# A nanobody against small nuclear ribonucleoprotein G

The starting design, a 119-residue nanobody, lay across the strands and adjoining loops of small nuclear ribonucleoprotein G from flowering plants (Mesangiospermae).

Target: MSRSGQPPDLKKYMDKKLQIKLNANRMVVGTLRGFDQFMNLVVDNTVEVNGDEKTDIGMVVLRGNSVVTVEALEPVNRAQ

Starting nanobody: QVQLVESGGGLVQAGGSLRLSCAASGYTSSIVVMGWYRQAPGKERELVAGILLESDTSYYADSVKGRFTISRDNAKNTVYLQMNSLKPEDTAVYYCAAVLDIRFTAAYWGQGTQVTVSS

A model of the two together, with the target as the first chain:
């Protein structure tokens, strides 16, 4: 996430497969199901990626203070 | 250990309403998210609604926005799903889920309750 910019609008990422970089250079891939104003993320079908190793970790909550970047891996939705 | 028990499912005509309940027991103080998912035969499980308990923030699938409302009863560790204006496409088994405040801990799931919406 940008330190100096506007907070990202996570609504467009709902139900999209995301690549999420966490602190300590960890990374997960999963589908965004929910979020709050503190940037806590509810992610499902989540895979933790460590080099070539992938571990299925299911549905998790990622704490906002651990999230470094969020990137969509598929086209984002526009408002319906 | 967390146990989730759903109730309130049934058969209802299109346009009707149902209210689902999910009561949590066990180590409920560690739960940070509760929510509802559904699965129709031959389809993948999909989000319906959820609530982040610390911020009291609700979120919904687009297909149910404006029709369904998630709420909670603080005293009973229970969440509810009020389902209004039901459509045949809402027919599914509805599952309650809970996520604990432990990084990468597997979610807990209920056994599910059937909702059938007839035309």

Numbering runs sequentially along each chain, without an antibody scheme. CDR2 covered the target's R33–F38 stretch and V42, while CDR3 lay against its I57 and M59–V61, with help from CDR1 and the framework. All structures here were modeled, so every effect on binding is a prediction. Each candidate carried swaps made on the template, meaning the best design so far.

## Y59→K, V99→T and T105→N

In CDR2, Y59 rested on the target's R33, G34 and V42. In CDR3, V99 lay against the target's M59–V61, and T105 had no steady partner. With these swaps, the modeled complex appeared far less stable than the template's. No reliable pose emerged; making two packing residues more polar may have been the cost.

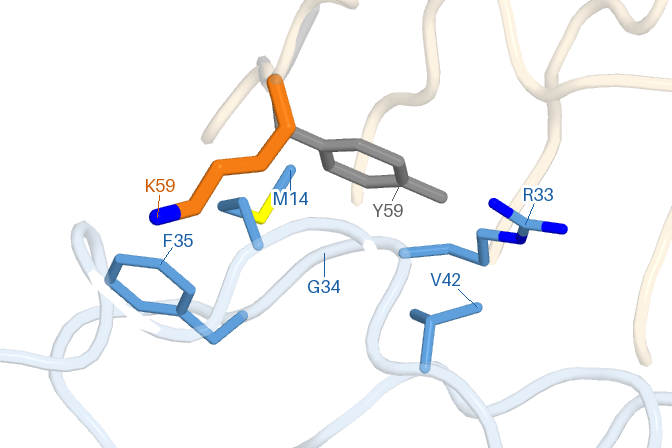
Y59→K laid onto the template's pose, with the old side chain gray, the new one orange, and target residues including R33, G34 and V42 blue. Each close-up shows one of several predicted models, with close polar atoms joined by dashes; the text goes by what most predictions agree on, which may be fewer bonds.

## S55→L, Y59→W and R103→W

CDR2's S55 hydrogen-bonded to the target's D36 and touched its F38, Y59 covered the R33 patch, and CDR3's R103 sat near the target's like-charged R26. This variant was predicted to be a much weaker binder than the template. Its placement was uncertain. Leucine cannot supply serine's hydroxyl, though either tryptophan could also have interfered.

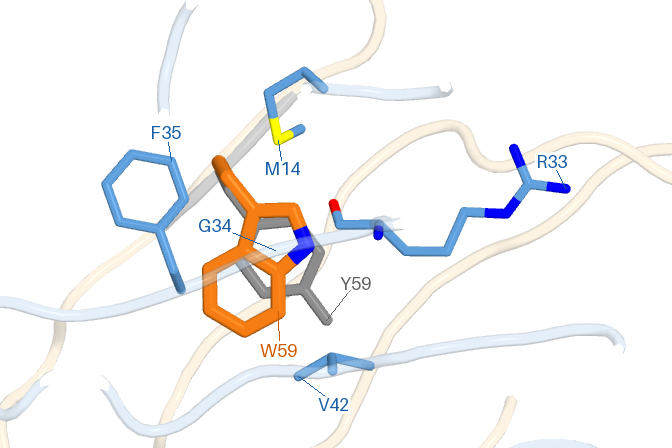
Y59→W laid onto the template's pose, near the target's R33, G34 and V42.

## L52→Y, S55→E and F104→L

CDR2's L52 contacted the target's F35, D36 and V42, S55 bonded to its D36, and CDR3's F104 met its E48, I57 and V60. The candidate's computed binding fell far short of the template's, without a dependable pose. Glutamate beside the target's acidic D36 was one plausible liability among the three.

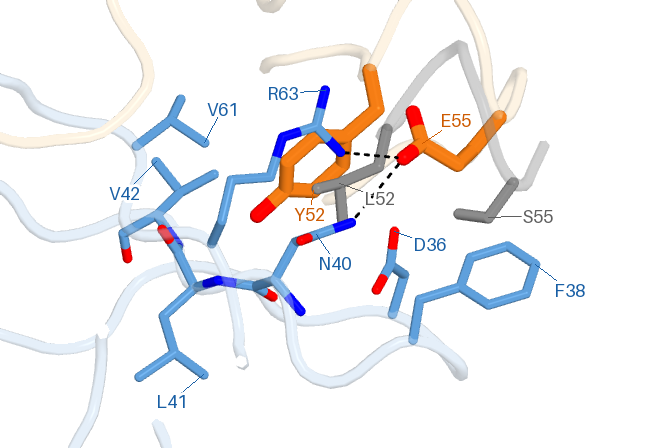
L52→Y and S55→E by the target's D36, F38 and V42.

## V32→D and S55→K

CDR1's V32 touched the target's V61, and S55 sat against its D36 and F38. The pair was likely a major setback, leaving no trustworthy pose. Lysine might seem a natural partner for aspartate, but its length may have suited this spot poorly. The two swaps were not tested apart here.

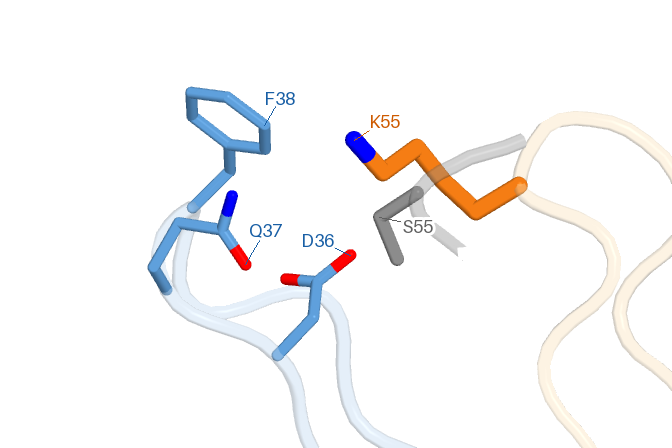
S55→K beside the target's D36, Q37 and F38.

## Y59→V

This candidate changed only the tyrosine lying over the target's R33, G34 and V42. Relative to the template, it was likely highly detrimental to binding, and the nanobody found no convincing position. Valine is hydrophobic but short, so I suspect the site depended on tyrosine's particular reach and flat shape.

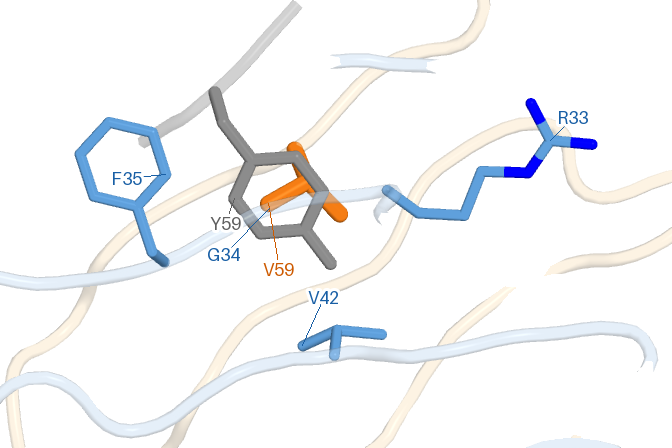
Y59→V near the target's R33, G34, F35 and V42.

## E54→S and T105→D

CDR2's E54 formed a salt bridge with the target's R63, while T105 had no regular contact. From the prediction, I'd call this pair a heavy loser for binding. No pose was well supported. Serine gave up the charge pairing, and aspartate may have brought an unwelcome charge toward the target's E48.

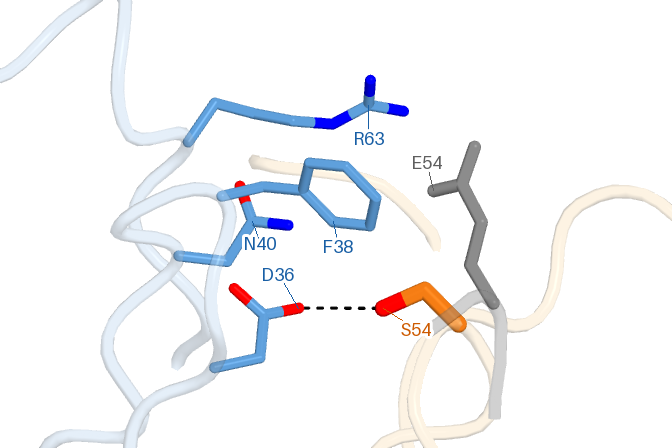
E54→S near the target's D36, N40 and R63.

## Y59→Q and T105→F

Here the tyrosine on the target's R33 patch changed together with the unengaged T105. The modeled complex looked much less stable than the template's and had no settled arrangement. Loss of tyrosine again offered an explanation, though phenylalanine's share was unknown.

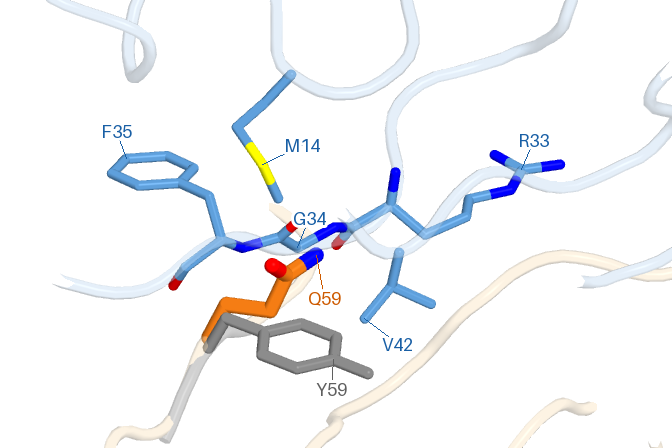
Y59→Q laid onto the template's pose, by the target's R33, G34 and V42.

## V33→L, L52→F and S55→V

CDR1's V33 touched the target's V42 and V61, L52 met its F35, D36 and V42, and S55 bonded to its D36. This variant was expected to bind far more weakly than the template, and could not be placed reliably. Crowding around the target's V42 or the missing hydroxyl might have been responsible.

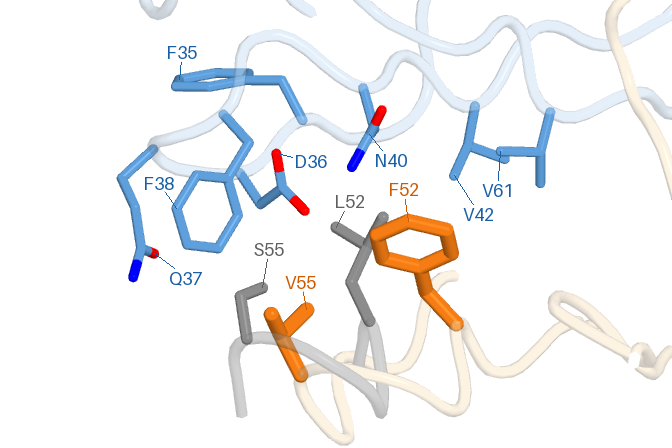
L52→F and S55→V near the target's F35, D36, F38 and V42.

## V32→A, S55→H and A107→I

V32 leaned on the target's V61, S55 on its D36 and F38, and CDR3's A107 on its M59. Predicted binding badly underperformed the template's, with the pose unresolved. Every replacement for S55 had now fared poorly, suggesting a need for a small hydroxyl, although none was tested alone.

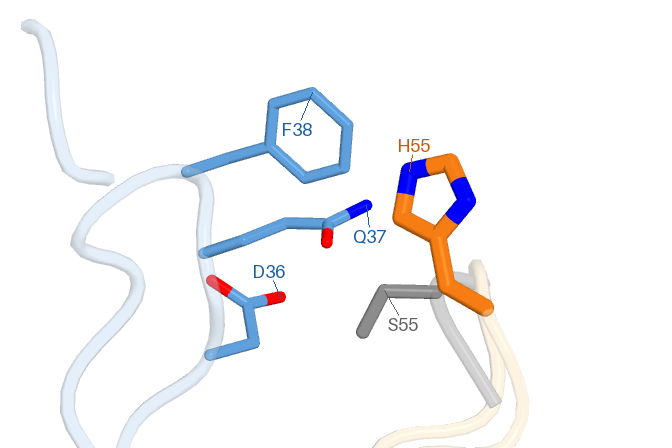
S55→H beside the target's D36, Q37 and F38.

## V32→D, T105→R and A106→G

V32 contacted the target's V61, whereas T105 and A106 in CDR3 had no steady partners. The combination was likely an improvement, and it became the template.

R105 formed a salt bridge with the target's E48 and lay against its I57, as suits a long side chain with a positive tip. D32 kept the contact with the target's V61, and G106 only grazed the surface. The binder's L100 gained a backbone hydrogen bond to the target's V61, and its I102 settled against the target's I57 and V60. Glycine's flexibility may have helped the loop adjust, but no swap could claim sole credit.

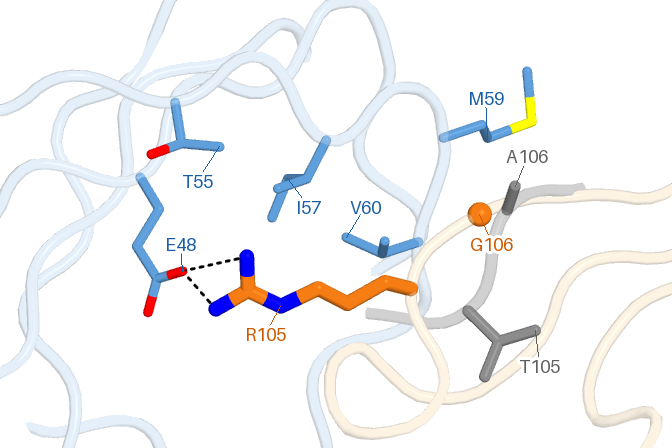
T105→R and A106→G by the target's E48, I57, M59 and V60.

## E54→R, T57→P and L100→I

E54 had paired with the target's R63 in the starting design. In the template, CDR2's T57 touched the target's D36 and hydrogen-bonded to its Q37, while L100 held the backbone bond to its V61. These swaps were likely very harmful to binding relative to the template, and gave no credible pose. Arginine could have repelled the target's R63, and proline could have distorted CDR2.

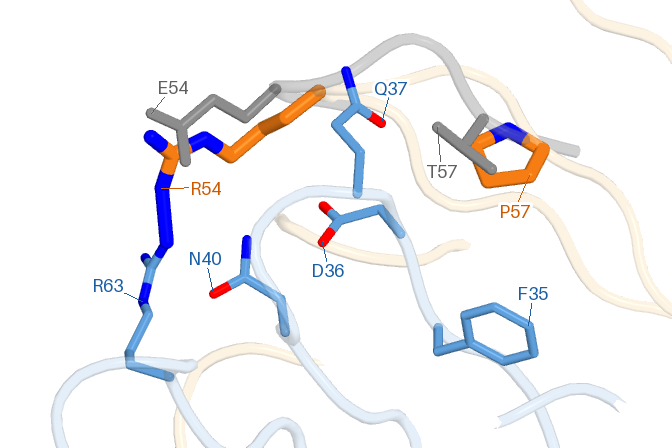
T57→P and E54→R near the target's D36, Q37 and R63.

## R103→E

In this template, R103 had no steady target contact. I'd call the swap neutral for predicted binding, and the template stayed. E103 did form a salt bridge with the target's R26, but the pairing may only have repaid the cost of shedding water.

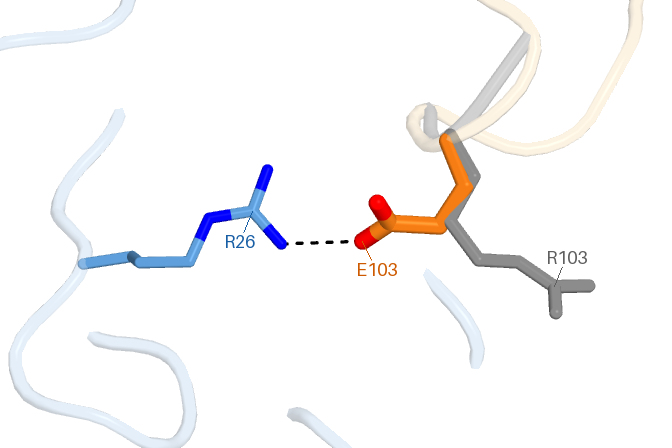
R103→E beside the target's R26.

## L52→R, V99→F and R105→Y

L52 lay on the target's F35, D36 and V42, V99 on its M59–V61, and R105 against its E48 and I57. Carrying these swaps, the complex appeared far less stable in the model than the template's. No pose stood out. Charge at a packing position, crowding at the binder's position 99 and the lost salt bridge were all possible causes.

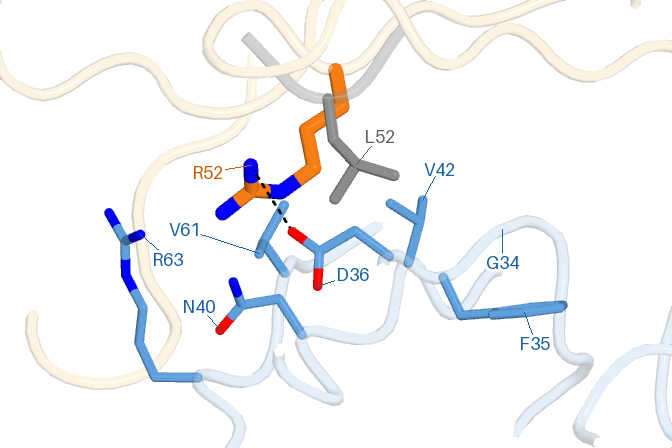
L52→R near the target's F35, D36, N40 and V42.

## S30→I and R103→E

Neither CDR1's S30 nor R103 touched the target consistently. This variant was predicted to be a stronger binder than the template, and both swaps were carried forward. E103 again paired with the target's R26, while I30 found no steady partner. Since R103→E alone had been neutral, the gain seemed to require I30, for reasons the contacts did not explain.

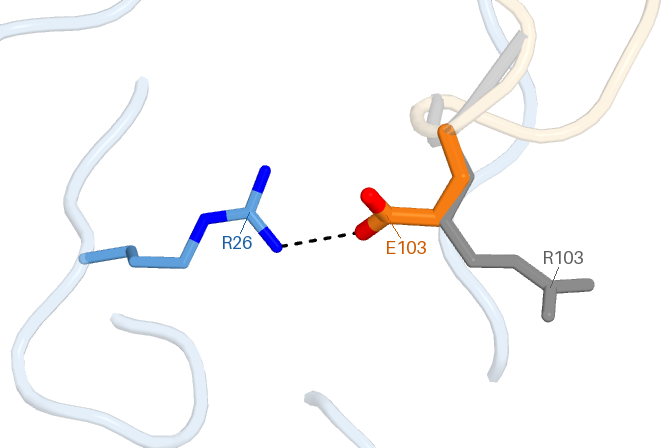
R103→E with the target's R26.

## L52→F

L52 now touched the target's F35, D36, N40 and V42. The variant's modeled binding outperformed the template's, and it became the new template.

F52 kept those partners and added the target's G34 and L41, suggesting that its flat, nonpolar ring covered the patch more fully. The binder's Y37 gained contact with the target's R33, while its Y59 and D101 lost contact with the target's V42 and R63, respectively. The earlier loss involving F52 therefore probably reflected its companion swaps or the different template.

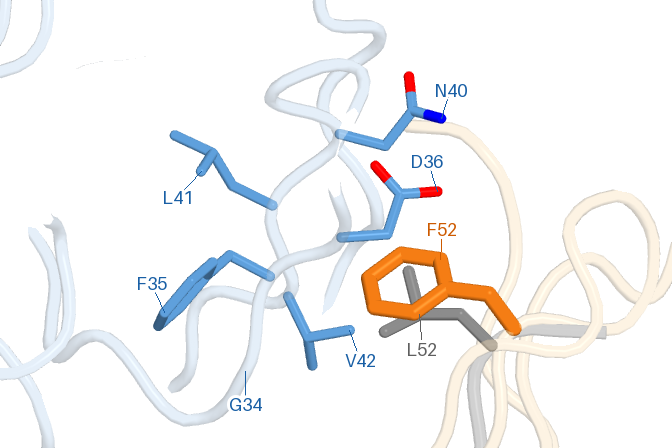
L52→F among the target's G34, F35, D36, N40, L41 and V42.

## F52→L, R105→T and G106→A

F52 covered its broad patch, R105 engaged the target's E48 and I57 near the like-charged R26, and G106 skimmed the surface. Restoring the original residues was likely a large setback.

The pose shifted. L52 retained only the target's F35, D36 and V42, while T105 and A106 made glancing contacts. Framework R45 lost its salt bridge to the target's D44, and the binder's D62 approached the target's like-charged D15. Giving up both the ring and the E48 pairing probably loosened the fit.

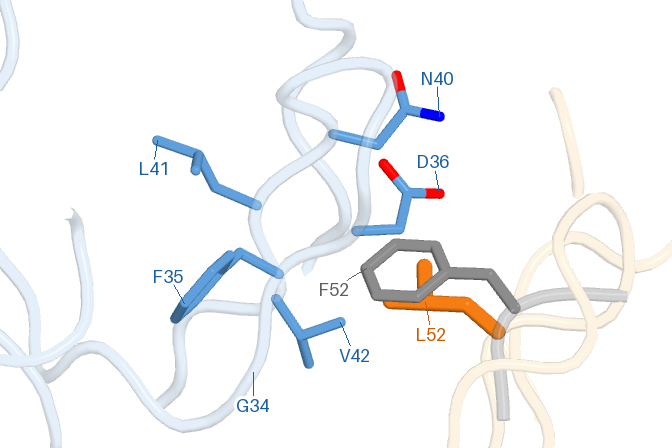
F52→L near the target's F35, D36 and V42.

## What this target wants from a binder

The best design carried S30→I, V32→D, L52→F, R103→E, T105→R and A106→G. It was predicted to bind far better than the start, with a confidently modeled interface.

Final nanobody: QVQLVESGGGLVQAGGSLRLSCAASGYTSIIDVMGWYRQAPGKERELVAGIFLESDTSYYADSVKGRFTISRDNAKNTVYLQMNSLKPEDTAVYYCAAVLDIEFRGAYWGQGTQVTVSS

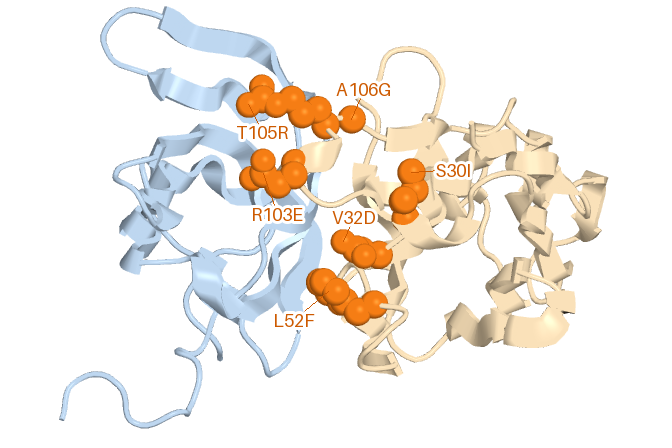
The final complex, with the target pale blue, the binder pale orange and side chains that differ from the start as orange spheres.

The predictions favored a CDR2 with phenylalanine at 52 over the target's G34–D36 and N40–V42, serine at 55 bonding to its D36, and tyrosine at 59 on its R33 and G34. In CDR3 they favored aliphatic V99 and I102 along the target's I57 and M59–L62, backbone hydrogen bonds from L100 and I102 to its V61, and a long, positive residue at 105 reaching its E48, accompanied by G106.

Complementary charges completed the final model: the binder's D32 and D101 met the target's R63, its E103 met R26, and its R45 met D44. An added salt bridge did not guarantee a predicted gain, however. The clearest thing to avoid was shrinking Y59 to valine. Other replacements for Y59, and any for S55, E54 or V99, also looked risky, though those were tried only in combinations.